User: The target is a CENP-V/GFA domain-containing protein from Rhodobacterales. The site mixes greasy and charged helix side chains with polar and aromatic loop residues. How can a nanobody cover it without stranding polar groups away from water?

Target: MSELRTGGCLCGAVRFSARVEAGLQACHCRQCQQWTGGGPLFVAHVAEMQITQGEDALHSYHASHWGERITCATCGSTLWWKMQGKPTRGVAAGLLDDQAGLTVTEEIFVDYRPDWLPAFEGATQSTEAQEEAKLRAYLEREST

Starting nanobody: EVQLVESGGGLVQAGGSLRLSCVASGIDIGEYEVAWYRQPPGNERDWVATIIFSIGYYADSVKGRFTVSRDNAKNTLYLQMNSLEPEDTATYYCWDQRGDIWGQGTLVTVSS

Folding the sequences together gives this model.
């Protein structure tokens, strides 16, 4: 299911290795659209990640209690979204050197998908309200 | 020009309630993370509450007593503070993730 893959930013200053799930998530939320500038963020789910080069070339945007958006400080490449207190990151799929076998299996925040972008056939879809419900359920489990 | 203006602070007896407001101008505090922080006298700023979507998250010290909310039509963030304790004495700030912007704060003093 997951495979070890490598990737990096446009300029090569940042390199990493990670265990990557084959199913990609397309996040259509407004922040992801603004951050990528080209539509959704195509998220590769990773459980283990090591920055193999360029840890000092990372730029964190609006670090908060809950999460950060990490960009290459040299070339501006979108790298990953990182949640505080969690080992996993949402890695931009376009960074991966080898993308064979990856498919978009899920679209989230589809109520924000722009009219000019068609849906991915065969992917599951969820709205903002459905994502909010998932978050409520997660938080109930954490509070017990 | 982007501004966040907190109001609603004041002196209140222990066990009392206050509602803080943070009015934003120059930005839309819609779907992004917005939060309340507080700075007790002589201490660092501490996180109090965050709202994402319509869901509030709270520091353990205020959970069950404080409620964060926002009104997107009024571009306003709220903090309802109940069962106030002297330890809640602080200057309260709102924060908006989009612009990484802080207000000037509103002082809350809780007397025993």
């Amino acid at each position: 299911m997951s495979e070890l893959r490598t990737g990096g930013c446009l300029c090569g200053a940042v390199r990493f290795s990670a265990r990557v799930e084959a199913g990609l998530q397309a996040c259509h939320c407004r922040q992801c659209q603004q951050w990528t500038g080209g539509g959704p963020l195509f998220v590769a789910h990773v459980a283990e990640m090591q920055i193999t080069q360029g840890e000092d070339a990372l730029h964190s945007y609006h670090a908060s209690h809950w999460g950060e958006r990490i960009t290459c400080a040299t070339c501006g490449s979108t790298l990953w979204w990182k949640m505080q207190g969690k080992p996993t990151r949402g890695v931009a799929a376009g960074l991966l050197d080898d993308q064979a076998g990856l498919t978009v299996t899920e679209e989230i925040f589809v109520d924000y998908r722009p009219d000019w972008l068609p849906a991915f056939e065969g992917a599951t879809q969820s709205t903002e309200a459905q994502e909010e419900a998932k978050l409520r359920a997660y938080l109930e489990r954490e509070s017990t | 020009e982007v501004q966040l203006v907190e109001s609603g602070g004041g002196l209140v007896q222990a066990g009392g309630s206050l509602r803080l407001s943070c009015v934003a101008s120059g930005i839309d505090i819609g779907e992004y993370e917005v939060a309340w922080y507080r700075q007790p006298p002589g201490n660092e700023r501490d996180w109090v509450a965050t709202i994402i979507f319509s869901i509030g998250y709270y520091a353990d010290s205020v959970k069950g007593r404080f409620t964060v909310s926002r009104d997107n039509a009024k571009n306003t963030l709220y903090l309802q503070m109940n069962s106030l304790e002297p330890e809640d004495t602080a200057t309260y700030y709102c924060w908006d993730q989009r612009g990484d912007i802080w207000g000037q704060g509103t002082l809350v003093t809780v007397s025993s």

Expert: Each step explores that by replacing binder residues in the running best. All structures and binding changes here are computed, not measured. Numbering is sequential along each chain, not an antibody scheme.

User: The starting design has no reliable pose, so its CDR2 residues Phe53 and Ile55 have no assignable contacts. Is the F53M, I55L variant worse at binding?

Expert: No, it is predicted to be far better and becomes the running best. Met53 lies against target Phe109, Glu132 and Leu135, and Leu55 against target Glu132, Leu135, Arg136 and Leu139. These flexible nonpolar chains probably suit the helical surface, though neither earns separate credit.

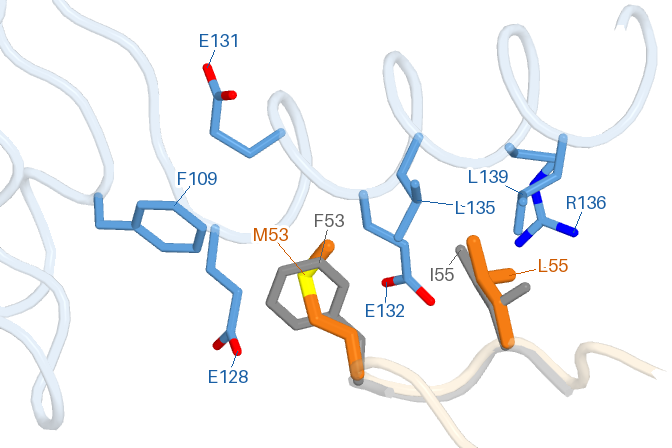
F53M and I55L near target Phe109, Glu132, Leu135 and Leu139, with old side chains gray, new ones orange and target residues blue. In every panel, a dashed line is a polar contact in that particular model; the discussion ignores those that don't recur across predictions.

User: Besides those contacts, CDR1's Tyr32 touches target Gln31 and hydrogen-bonds to Gln34. Do Y32L, M53Y and L55Y strengthen binding?

Expert: No, predicted binding gets much weaker, with no dependable pose. Two tyrosines may crowd the target helix, but their effect is entangled with that of Y32L.

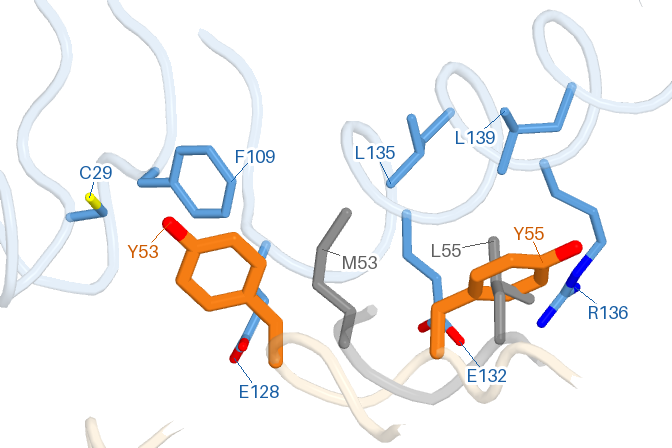
M53Y and L55Y near target Phe109, Glu132, Leu135 and Leu139.

User: Binder Glu33 hydrogen-bonds to target Ser64, and binder Tyr57 rests on target Leu139. Is this a worse binder after E33G and Y57L?

Expert: Yes, it is expected to bind far worse. Glycine cannot make that side-chain hydrogen bond and may loosen CDR1, although the leucine could also contribute.

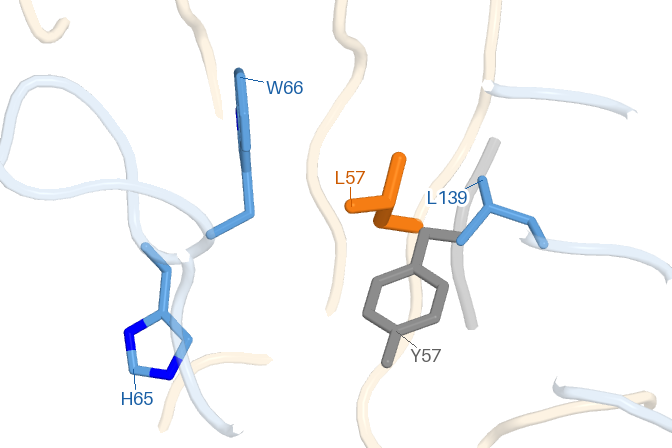
Y57L beside target His65, Trp66 and Leu139.

User: Binder Tyr32, Glu33 and Leu55 meet the target's glutamines, Ser64 and Leu135 helix, respectively. Is binding impaired by Y32W, E33R and L55V?

Expert: Yes, severely impaired in the prediction. Plausible causes include tryptophan's bulk, the charge reversal beside target Ser64 and valine's shorter reach.

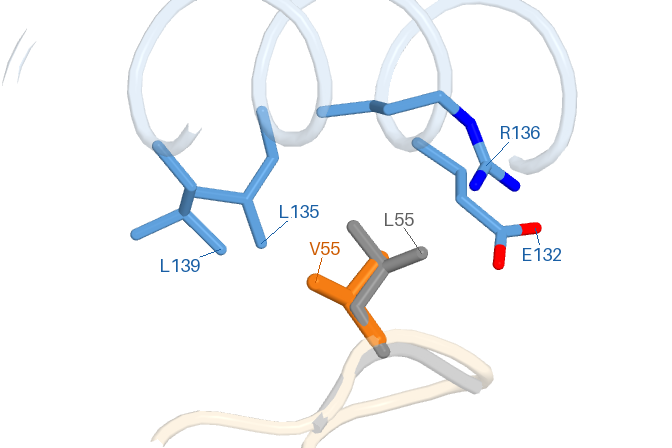
L55V, overlaid on the earlier design's pose, with target Glu132, Leu135, Arg136 and Leu139.

User: Val34 in CDR1 makes no lasting target contact. What happens when the binder carries V34L?

Expert: Predicted binding deteriorates sharply. Contacts do not explain this; leucine may disturb the loop's packing in this particular sequence.

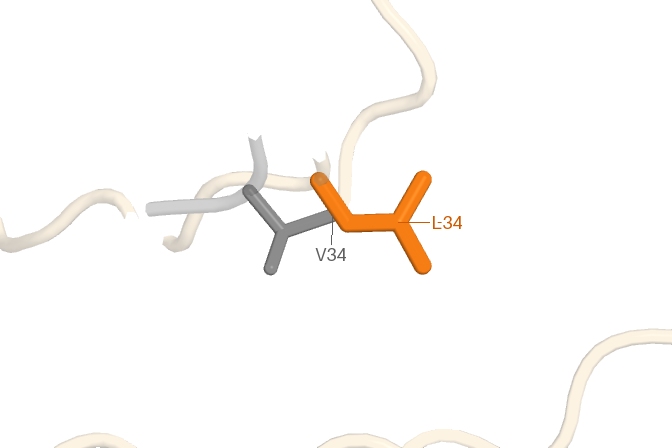
V34L, with no target residue close enough to draw.

User: Binder Ile52 touches target Trp66 and Leu135, Ser54 hydrogen-bonds to target Glu132, and CDR3's Asp100 meets target His62. Is the I52F, S54R, D100Q variant worse than the running best?

Expert: Yes, it is modelled as far worse, without a trustworthy pose. All three side chains grow, so crowding is possible, but no single culprit emerges.

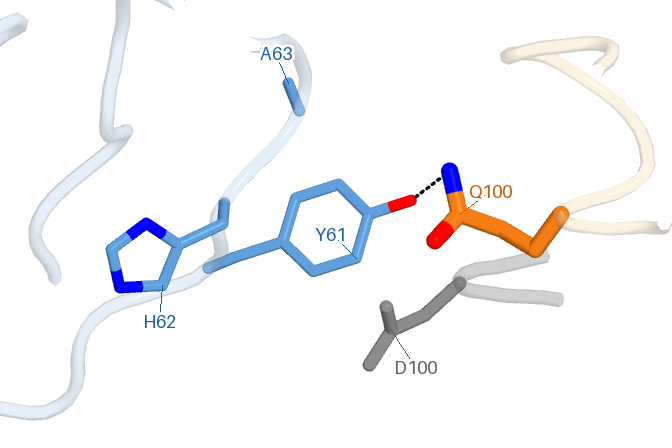
D100Q beside target Tyr61, His62 and Ala63.

User: Binder Glu31 only grazes target Gln31, while Ile52 spans target Trp66 and Leu135. Do E31D and I52V strengthen binding?

Expert: No, computed binding gets much weaker. Each replacement keeps its chemical character but loses a carbon, suggesting that reach matters at one or both positions.

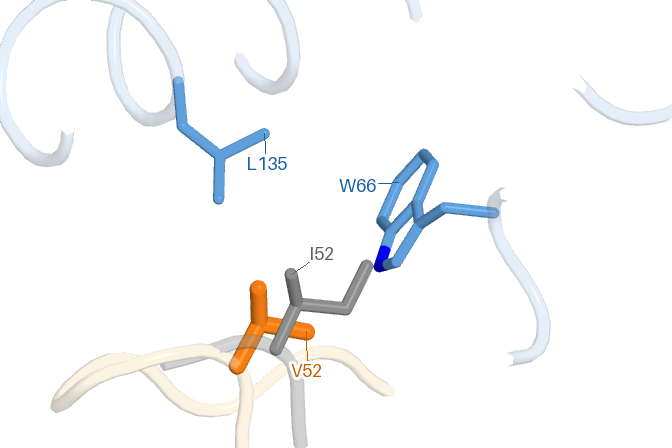
I52V with target Trp66 and Leu135.

User: Binder Trp95 in CDR3 leans on target Ser64, and Glu31 still skims target Gln31. Is this a worse binder after E31F and W95Y?

Expert: Yes, it is predicted to bind far worse. Tyrosine may not fill the indole's space, or phenylalanine may sit poorly in largely polar surroundings.

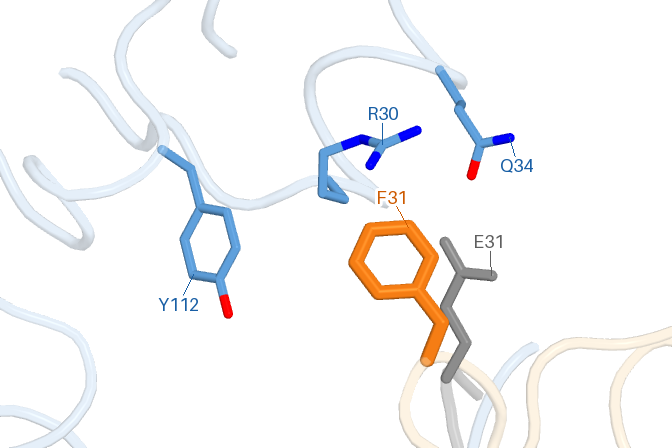
E31F near target Arg30, Gln34 and Tyr112.

User: Binder Tyr32 and Ser54 hydrogen-bond to target Gln34 and Glu132, respectively, and Asp100 touches target His62. Is binding impaired by Y32F, S54N and D100E?

Expert: Yes, modelled binding is heavily impaired. Phenylalanine lacks tyrosine's hydroxyl, but the longer chains at 54 and 100 could equally be responsible, by misplacing their polar groups.

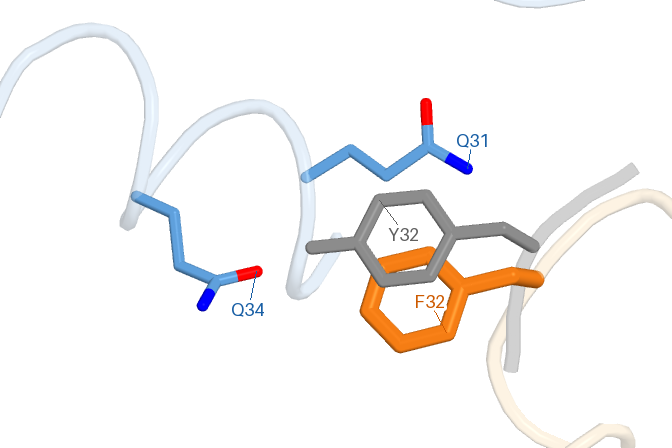
Y32F beside target Gln31 and Gln34.

User: Binder Tyr57 sits against target Leu139. What happens with Y57E alone?

Expert: Binding is expected to deteriorate greatly, and no convincing pose remains. A carboxylate is costly to remove from water and is probably a poor partner for leucine.

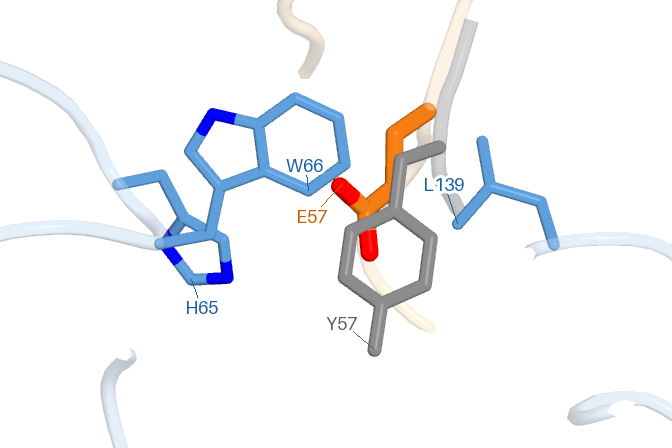
Y57E near target His65, Trp66 and Leu139.

User: Binder Tyr32 engages target Gln31 and Gln34, and Asp100 adjoins target His62. Is the Y32P, D100E variant worse at binding?

Expert: Yes, far worse by prediction. Proline restricts the backbone and might distort CDR1, though the longer acid could be enough by itself.

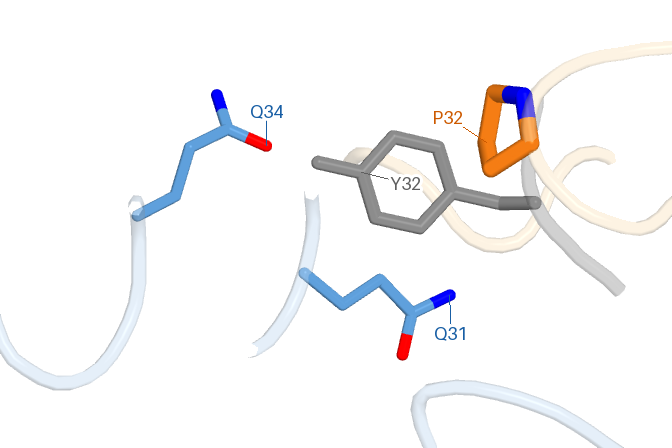
Y32P with target Gln31 and Gln34.

User: Binder Arg98 uses its backbone to hydrogen-bond with target Tyr61 and His62, while Tyr57 covers target Leu139. Do Y57P and R98D strengthen binding?

Expert: No, predicted binding gets much weaker. Aspartate could in principle keep those backbone bonds, so its reversed charge or proline's rigidity may be the trouble. The running best still carries only F53M and I55L.

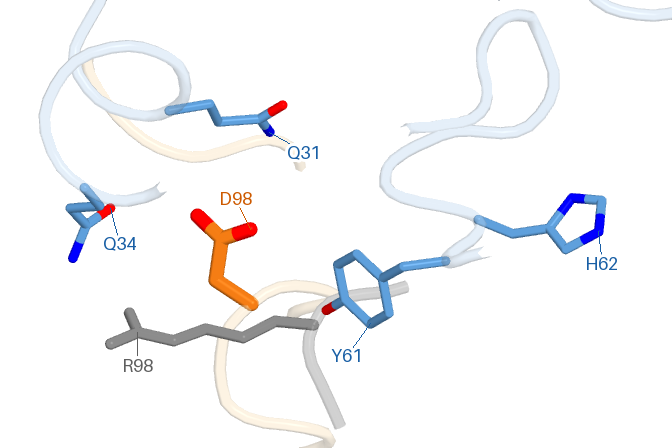
R98D among target Gln31, Gln34, Tyr61 and His62.

User: Gly99 in CDR3 just brushes target His62. Is this a worse binder after G99R?

Expert: No, it is predicted to bind better, and G99R is carried forward. Arg99 itself still makes little contact with His62. Elsewhere, binder Tyr37 gains packing and a hydrogen bond with target His65, and binder Gln97 bonds to the backbone of target Tyr61. The benefit looks indirect, perhaps because replacing a flexible glycine steadies CDR3.

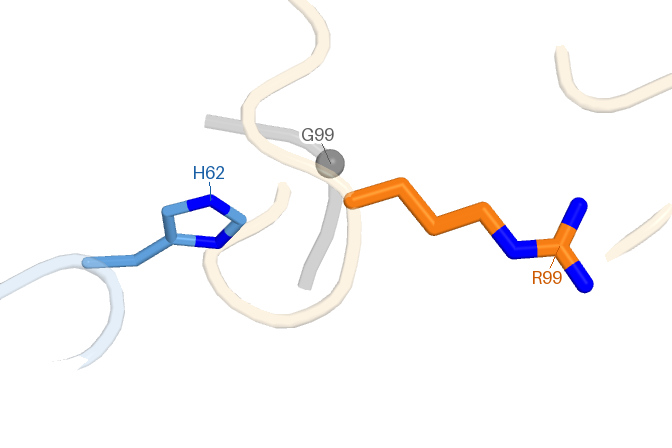
G99R beside target His62.

User: Next door, binder Asp100 rests against target His62. Is binding impaired by D100E alone?

Expert: Yes, computed binding is greatly impaired. The charge is unchanged, so the extra methylene probably spoils the local fit. It may also have hurt the earlier combinations containing D100E.

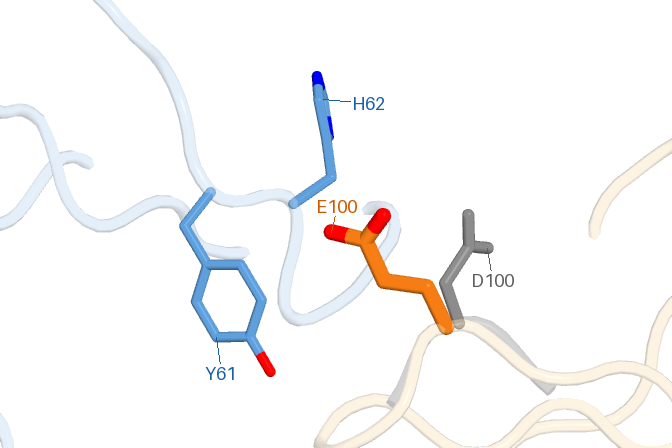
D100E near target Tyr61 and His62.

User: Binder Ser54 hydrogen-bonds to target Glu132, and Asp100 contacts target His62. What happens with S54N and D100N?

Expert: Predicted binding deteriorates steeply. Asparagine keeps roughly the same size at 100 but removes the charge, while at 54 it swaps a compact hydroxyl for a larger amide. Either could matter.

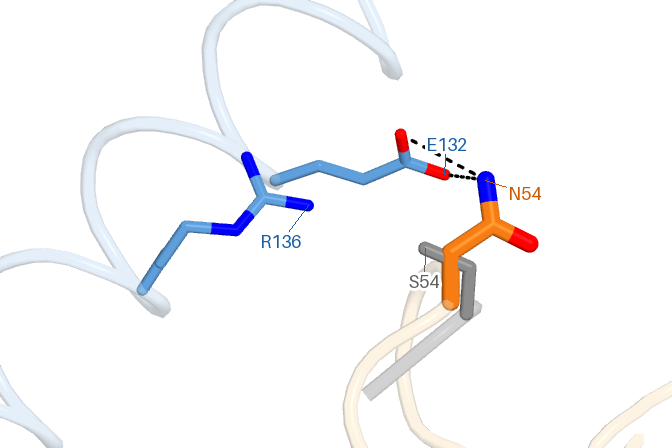
S54N beside target Glu132 and Arg136.

User: Binder Tyr32 still engages target Gln31 and Gln34, Val34 has no steady partner, and Tyr57 now touches target Trp66 as well as Leu139. Is the Y32D, V34L, Y57I variant worse than the running best?

Expert: No, it is predicted to be better, and all three replacements stay. Asp32 hardly reaches target Gln31, Leu34 makes no stable contact, and Ile57 keeps both nonpolar partners. Binder Glu31 gains contact with target Arg30 and Glu33 with target Trp66, while binder Arg98 now hydrogen-bonds to target Gln34.

Smaller side chains at 32 and 57 may let their neighbours settle closer, though no replacement can be credited individually. V34L, harmful alone earlier, is accommodated here, so its effect seems to depend on context.

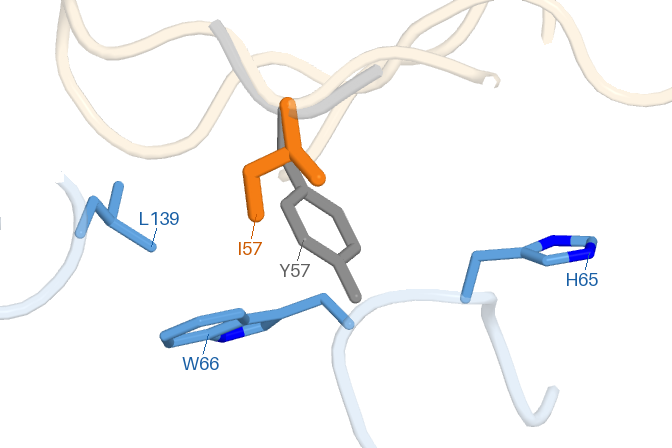
Y57I with target His65, Trp66 and Leu139.

User: Which design is best overall?

Expert: The one carrying Y32D, V34L, F53M, I55L, Y57I and G99R. It has a confidently modelled interface and is predicted to bind far better than the start.

Its sequence: EVQLVESGGGLVQAGGSLRLSCVASGIDIGEDELAWYRQPPGNERDWVATIIMSLGIYADSVKGRFTVSRDNAKNTLYLQMNSLEPEDTATYYCWDQRRDIWGQGTLVTVSS

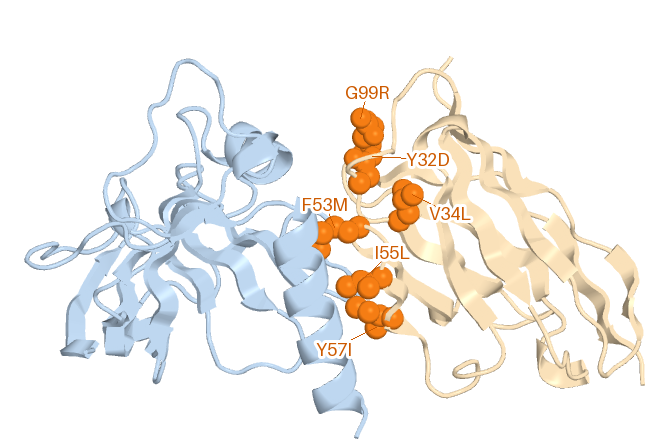
The final complex, with the target pale blue, the binder pale orange and side chains that differ from the start as orange spheres.

User: What does this target want from a binder?

Expert: The predictions favor a nonpolar, nonaromatic CDR2 patch, with Ile52, Met53, Leu55 and Ile57 covering target Trp66, Phe109, Leu135 and Leu139. Within it, the small Ser54 hydrogen-bonds to target Glu132.

The target's loop takes a mix of hydrogen bonds and aromatic packing. Binder Glu33 bonds to target Ser64, while Gln97 and the Arg98 backbone bond to target Tyr61 and His62. Binder Trp95 and the short acid Asp100 also meet that histidine, and framework Tyr37 and Trp47 lie against target His65. Arginine is favored over glycine at binder position 99, despite little direct contact.

The predictions argue against glutamate at 57 or 100. Less certainly, because those replacements came in groups, they disfavor aromatics at 52, 53 and 55, valine at 52 or 55, larger residues at 54 and losing Glu33. Even conservative replacements can cost a great deal of predicted binding here, so each needs judging alongside its neighbours.